Student: The target is a nucleotide-binding protein of the universal stress protein UspA family, from Lactobacillaceae: MTMVKRILVGIDTSPQSQLALTKAIKIAVEQNAALDIVTVINTEKFIGVTQGPMGFGATTPQALNELTAGLKANLAKARQQAMAAGVSDVRVHLHSGNSKLLLATTLPDRYGTDLIVVGATGLNNVARVLIGSNAAYVIRNATCDTLVVRTDADQQPVKLPKHTTRRL

The starting design is a 70-residue minibinder: MSRLLAKFEVDPDGKAKLPESSPPYNEEIRELVELFKEAARRVKRRLVVYIEEDEDEGTIDIFIRREPER

Computed backbone of the complex, before any changes:
């Protein structure tokens, strides 16, 4: 009986968010739902991070433009993935601000979202909570259905000291 | 494909029916349940939570359905 007509998926460039995107796309195809793909530049984390001439971590307007262009390119790639899979109404959005509030309440209210999809981050390094802080905030505060996609704890980055034969 | 690991409900007043005991996974599930109890209280809605393993994608999927306000 639950009808999902509009899905919001929050992504960044991490592998965990790609799995969340894949799940959101599958649901969007199965339910013939609209899909909003969102990346948030969390501007709260820039305050006090850098002492460069421009104040924030990006020391020049060019560095800020490059970050934005990279995120827009990632969103365009995600849109193409969704279209190729058969999602008929897919939109991409790049926002700045408080990612927890935007993903949990502001954007779902603005879009009319029925299902929020996010990846769980930092699950293998959280002693108190298996869910990262952004996902936990969505769980606590969203009023619509939520899907949290957790990767296996073995999804750690692999550095290669290469002493013996290894296969990937 | 998907395998159900747990299903439980959390009332709007924060009461939950917990899964049967299984030492390592029950502790992790118990910590998650406290988060879900808080969530149910904040939005004042019954939650139905499904935790599934997707062997094809290698994920644990936590689906939280929030029942409409009565």
């Amino acid at each position: 009986m639950t009808m999902v007509k509009r899905i919001l998926v929050g992504i960044d460039t991490s592998p965990q968010s790609q799995l969340a995107l894949t799940k959101a796309i599958k649901i969007a195809v199965e339910q013939n739902a609209a899909l909003d793909i969102v990346t948030v530049i969390n501007t709260e984390k820039f305050i006090g991070v850098t002492q460069g001439p421009m104040g924030f971590g990006a020391t020049t307007p060019q560095a800020l433009n490059e970050l934005t262009a990279g995120l827009k390119a990632n969103l365009a790639k995600a849109r193409q993935q969704a279209m190729a899979a058969g999602v008929s109404d897919v939109r991409v959005h790049l926002h700045s601000g408080n990612s927890k509030l935007l993903l949990a309440t502001t954007l779902p209210d603005r879009y009319g979202t029925d299902l929020i999809v996010v990846g769980a981050t930092g699950l293998n390094n959280v002693a108190r909570v298996l869910i990262g802080s952004n996902a936990a905030y969505v769980i606590r505060n969203a009023t619509c259905d939520t899907l949290v996609v957790r990767t296996d704890a073995d999804q750690q980055p692999v550095k290669l000291p290469k002493h013996t034969t290894r296969r990937l | 494909m998907s395998r159900l690991l747990a299903k439980f409900e959390v009332d709007p007043d924060g009461k939950a029916k917990l899964p049967e005991s299984s030492p390592p996974y029950n502790e992790e599930i118990r910590e998650l349940v406290e988060l879900f109890k808080e969530a149910a209280r904040r939005v004042k809605r019954r939650l139905v939570v499904y935790i599934e393993e997707d062997e094809d994608e290698g994920t644990i999927d936590i689906f939280i359905r929030r029942e409409p306000e009565r």

How does it sit?

Tutor: All structures and outcomes here are a model's predictions, not measurements. The binder's fourth strand pairs with a target strand, with Ile60, Ile62 and Ile64 forming backbone hydrogen bonds to target Arg150, Val148 and Thr146. Its helix covers target Leu130, Ile131, Ile139 and Arg140. At one end, binder Asp54 and Asp61 form salt bridges with target Lys23. At the other, binder Arg66 reaches into the turn after the target's Ala136–Asn141 helix. This design is our first baseline.

Student: What does Glu38Trp + Asp61Glu + Ile64Leu + Arg66Met do?

Tutor: That mutant underperforms badly in silico. Met66 cannot make arginine's side-chain hydrogen bonds to the backbone of target Ile139, Ala142 and Cys144. Trp38 gives up a salt bridge to target Arg140, and Leu64 packs less against Thr146, though Glu61 keeps its pairing with Lys23. The pose shifts, and no single edit can be blamed.

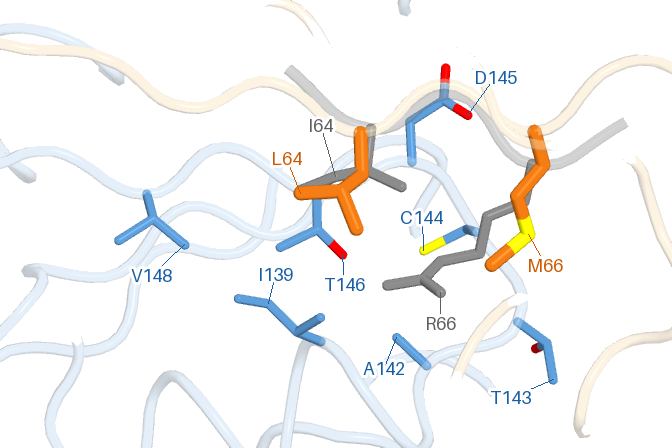
Arg66Met and Ile64Leu near target Ile139 and Ala142–Thr146, with old side chains gray, new ones orange and target residues blue. The close-ups each come from a single predicted structure, whose polar contacts are dashed; the text follows the consensus of the predictions, so the two can differ.

Student: And Arg66Glu alone?

Tutor: It also underperforms by a wide margin. Glu66 only grazes target Thr143 and Asp145, and the binder moves; a new salt bridge from binder Arg65 to Asp145 does not compensate. The turn presumably presents backbone carbonyl oxygens, which welcome a positive hydrogen-bond donor and repel a carboxylate.

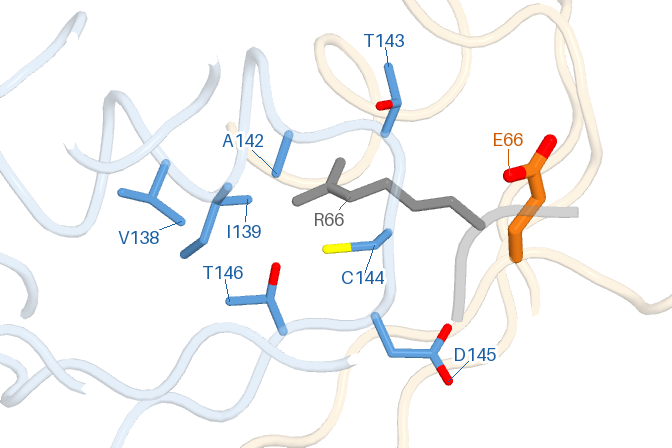
Arg66Glu beside target Val138, Ile139 and Ala142–Thr146.

Student: What about Val43Thr, on the binder's helix?

Tutor: This one outperforms the baseline in silico and replaces it. Threonine rests against target Asn141 and Thr143 just as valine does. A hydroxyl may suit those polar neighbours better than a methyl, but the contacts themselves don't explain the gain.

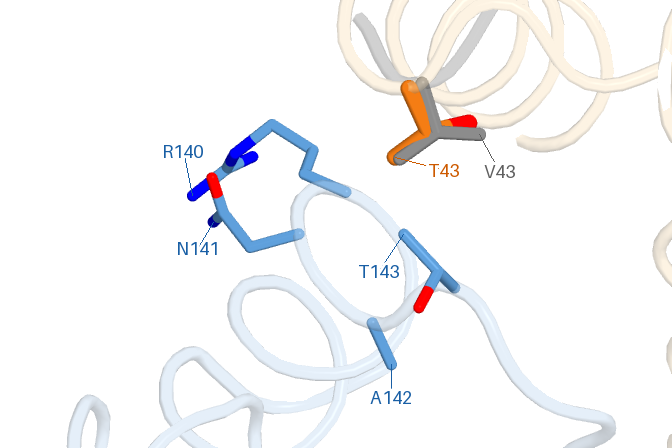
Val43Thr next to target Asn141 and Thr143.

Student: How does Phe8Val + Glu55Ser + Glu57Tyr + Ile60Thr fare?

Tutor: It outperforms the Thr43 design, so all four edits carry into the new baseline. In a binder loop, Tyr57 lies against target Leu19, Thr22 and Lys23, which glutamate hardly reaches in the previous baseline. Thr60 keeps the backbone bond to target Arg150, while positions 8 and 55 have no lasting target contact. The ring's extra packing could help, but the credit belongs to the group.

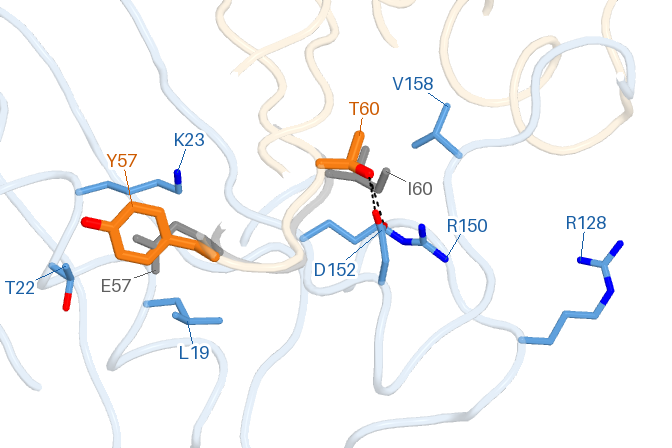
Ile60Thr and Glu57Tyr with target Leu19, Thr22, Lys23 and Arg150.

Student: What happens with Glu53Arg?

Tutor: It ties with the baseline, which stays. From the binder's third strand, Arg53 forms a new salt bridge with target Asp152, while binder Phe63 loses packing against Met1 and Asp145. The changes may cancel, or the bridge may be worth little, since water competes for charged groups.

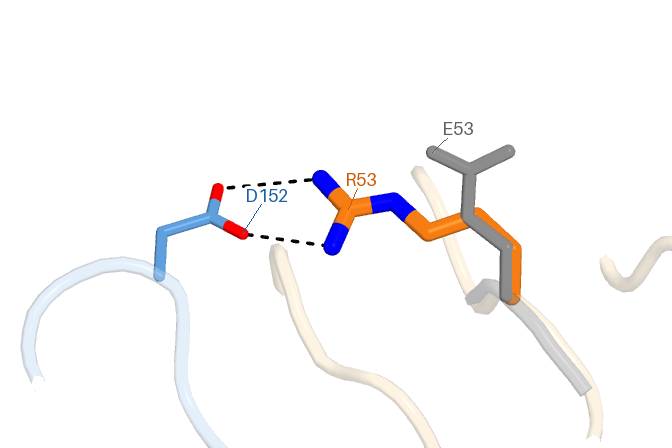
Glu53Arg and target Asp152.

Student: And Leu35Phe + Ile51Ala + Ile64Leu + Arg65Met?

Tutor: In silico, it underperforms severely. Phe35 adds target Ile131 to leucine's contacts, but neighbouring Phe36 loses target Ile139. Leu64 keeps its contacts, Met65 loses target Met1, and binder Tyr57 and Phe63 shed some packing. Position 51 has no steady target contact, though shrinking it could loosen the binder's own fold. The contacts don't single out a cause.

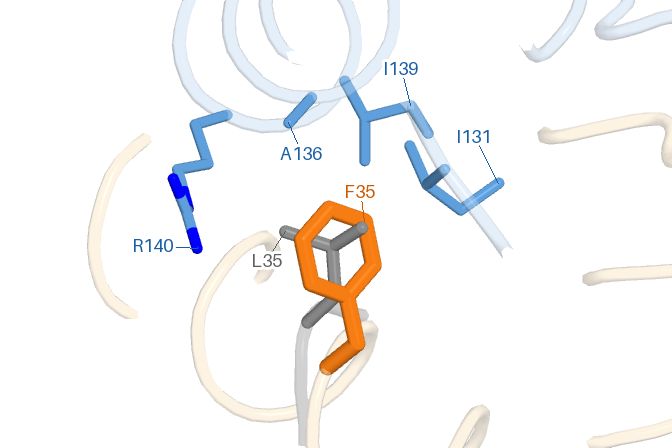
Leu35Phe among target Ile131, Ala136, Ile139 and Arg140.

Student: Next is Leu5Glu + Glu27Gln + Ala39Lys + Arg65His.

Tutor: That mutant underperforms the baseline. Ala39 sits against target Ile139 and Arg140, whereas lysine reaches for the backbone of Ile139 and Ala142, which binder Arg66 already uses. His65 hydrogen-bonds to target Asp145, and positions 5 and 27 stay off the interface. The pose shifts, and Arg66 trades its bond to target Val138 for one to Thr143. Crowding by lysine is plausible, but this mutant doesn't isolate it.

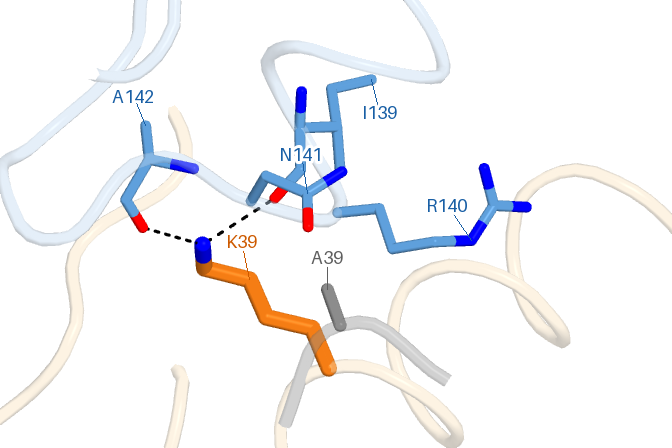
Ala39Lys beside target Ile139, Arg140, Asn141 and Ala142.

Student: What does Pro12Ala do?

Tutor: Performance is essentially unchanged, and the baseline stands. Neither residue in this binder loop holds a target contact. A hydrogen bond appears elsewhere, between binder Arg65 and target Thr2, without apparent benefit.

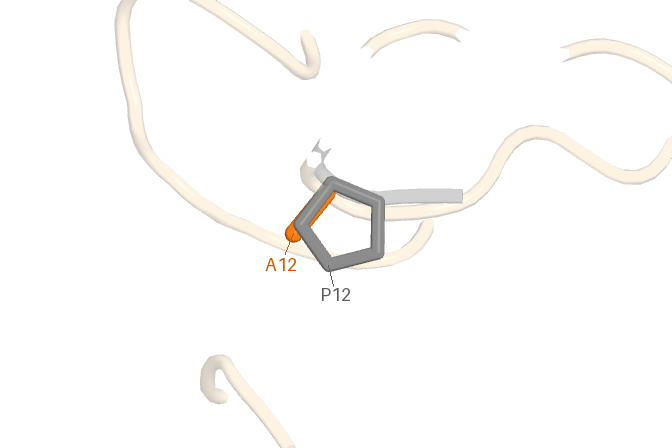
Pro12Ala, with no target residue near enough to be drawn.

Student: How about Leu35His + Tyr57Arg + Asp61Gly + Arg66Val?

Tutor: It underperforms heavily in silico. Val66 keeps the backbone bond to target Asp145 but cannot donate side-chain bonds to the turn. Gly61 loses the Lys23 salt bridge, Arg57 brings positive charge near target Lys26, and His35 leaves Ala136 and Ile139, though it hydrogen-bonds to Arg140. The pose shifts too. Given Arg66Glu, losing the arginine is a likely contributor.

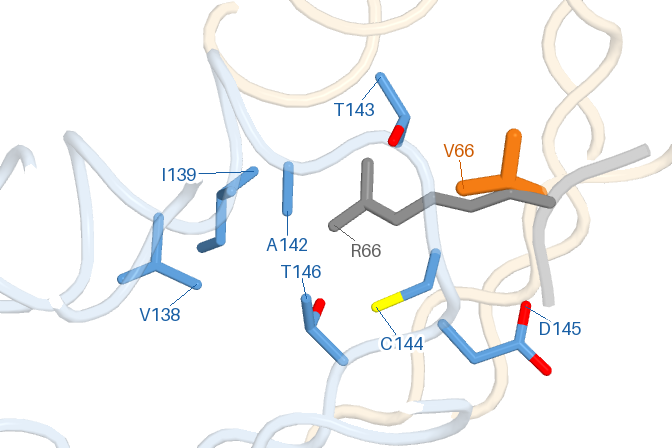
Arg66Val near target Val138, Ile139 and Ala142–Thr146.

Student: And Asn26Ala + Ala39Gly + Glu53Arg + Phe63Val?

Tutor: This mutant comes out level, so it isn't adopted. Val63 gives up most of phenylalanine's packing on target Met1, Leu115, Asp145 and Leu147, and Gly39 only brushes Ile139 and Arg140. Arg53 again pairs with target Asp152, and position 26 is off the interface. Small gains by binder Leu35 and Asp61 might offset the losses.

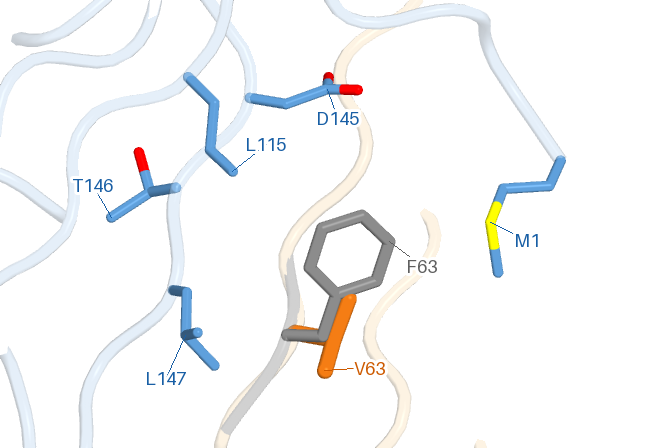
Phe63Val with target Met1, Leu115, Asp145, Thr146 and Leu147.

Student: What does Phe63Val do by itself?

Tutor: Again it matches the baseline, which we keep. Valine makes only glancing contact, while binder Asp61 picks up target Leu147. The broad footprint of the ring seems dispensable, perhaps because the strand is held mainly through its backbone.

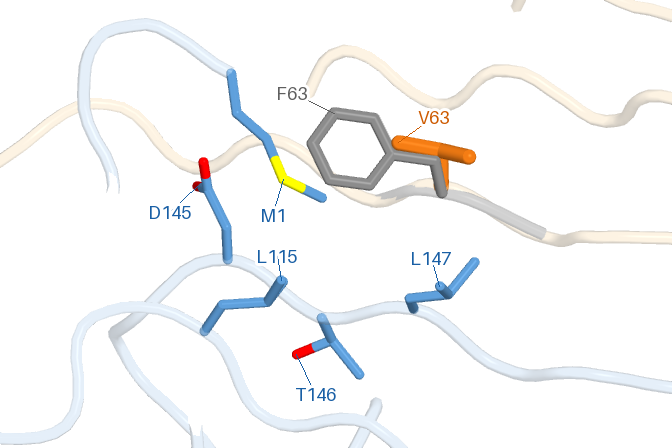
Phe63Val alone, facing target Met1, Leu115 and Asp145–Leu147.

Student: What about Tyr57Gln?

Tutor: It makes no real difference in silico, and tyrosine stays. Glutamine scarcely meets target Leu19, Thr22 and Lys23, so the ring's packing is unlikely to explain the earlier gain by itself. Removing Glu57, or the accompanying edits, may matter more.

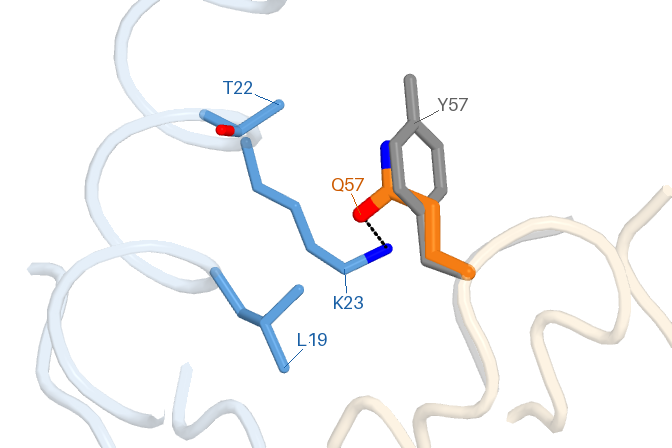
Tyr57Gln near target Leu19, Thr22 and Lys23.

Student: And Leu35Glu?

Tutor: Another tie, with the baseline retained. Glu35 abandons leucine's packing on target Ala136 and Ile139 and forms a salt bridge with Arg140, while binder Glu38 loses its own. The arginine apparently just changes partners, and position 35 need not be hydrophobic.

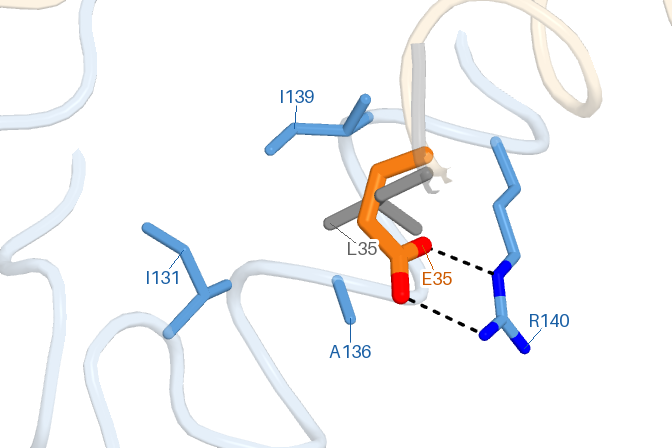
Leu35Glu beside target Ile131, Ala136, Ile139 and Arg140.

Student: How does Pro23Thr + Glu28Trp + Arg42Thr + Tyr57Thr do?

Tutor: It performs on a par with the baseline and is set aside. Thr57 swaps the ring's wider packing for a hydrogen bond and contact with target Lys23. On the helix, Trp28 touches target Leu130 as glutamate does, and Thr42 largely withdraws from Arg140. Binder position 23 has no steady contact. These peripheral sites look tolerant.

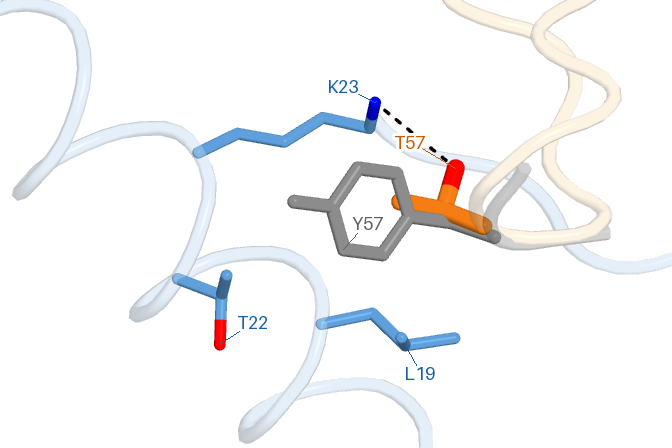
Tyr57Thr with target Leu19, Thr22 and Lys23.

Student: What about Pro24Glu + Asn26Ala + Phe63His + Arg66Lys?

Tutor: The mutant holds even in silico, leaving the baseline in place. Lys66 keeps hydrogen bonds to the backbone of target Ile139 and Ala142, though it loses those to Val138, Cys144 and Thr146. His63 packs only on target Leu147, and the two loop edits lie off the interface. Unlike methionine, glutamate or valine, lysine preserves a long, positive donor, which is probably what the turn needs.

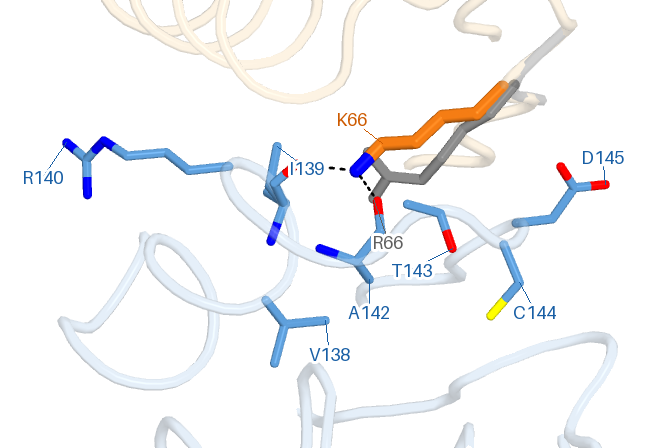
Arg66Lys near target Val138, Ile139 and Ala142–Asp145.

Student: And Glu28Lys + Ile29Leu + Arg45His + Tyr57Phe?

Tutor: It neither outperforms nor underperforms, so nothing carries forward. Lys28 still touches target Leu130 despite the reversed charge, His45 stays against Thr143, and Leu29 has no steady contact. Phe57 retains only target Thr22, further suggesting that packing here counts for little.

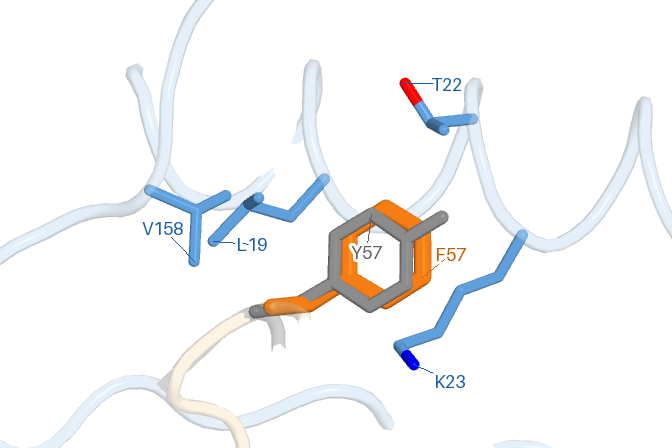
Tyr57Phe beside target Leu19, Thr22 and Lys23.

Student: Which design is best overall?

Tutor: The one carrying Phe8Val + Val43Thr + Glu55Ser + Glu57Tyr + Ile60Thr. It outperforms the start in silico, and its interface is predicted with confidence.

Its sequence is: MSRLLAKVEVDPDGKAKLPESSPPYNEEIRELVELFKEAARRTKRRLVVYIEEDSDYGTTDIFIRREPER

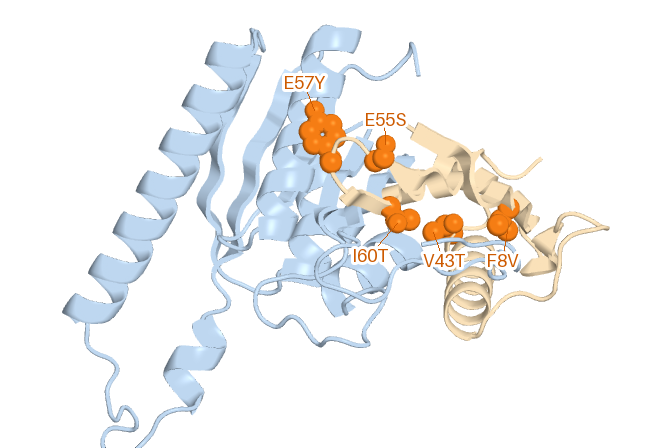
The final complex, with the target pale blue, the binder pale orange and side chains that differ from the start as orange spheres.

Student: So what does this target want from a binder?

Tutor: The predictions favor a strand whose positions 60, 62 and 64 pair with target Arg150, Val148 and Thr146, ending in a long, positive donor at 66 for the Ile139–Cys144 turn. Arginine serves there, and lysine appears acceptable. Alongside, they favor a helix with hydrophobic Leu32 and Phe36 over target Leu130, Ile131 and Ile139, a small residue at 39, and threonine over valine at 43. The best design also offers acidic partners to target Lys23 and Arg140, although their value is never isolated. Binder positions 35, 57 and 63 accept quite different side chains, and extra contacts don't reliably improve predicted binding.

The clearest thing to avoid is an acid at 66, and probably a hydrophobic residue there too. Lysine at 39, leucine at 64 and replacements for Asp61 or Arg65 deserve caution, since they appear only in underperforming mutants, though always alongside other edits.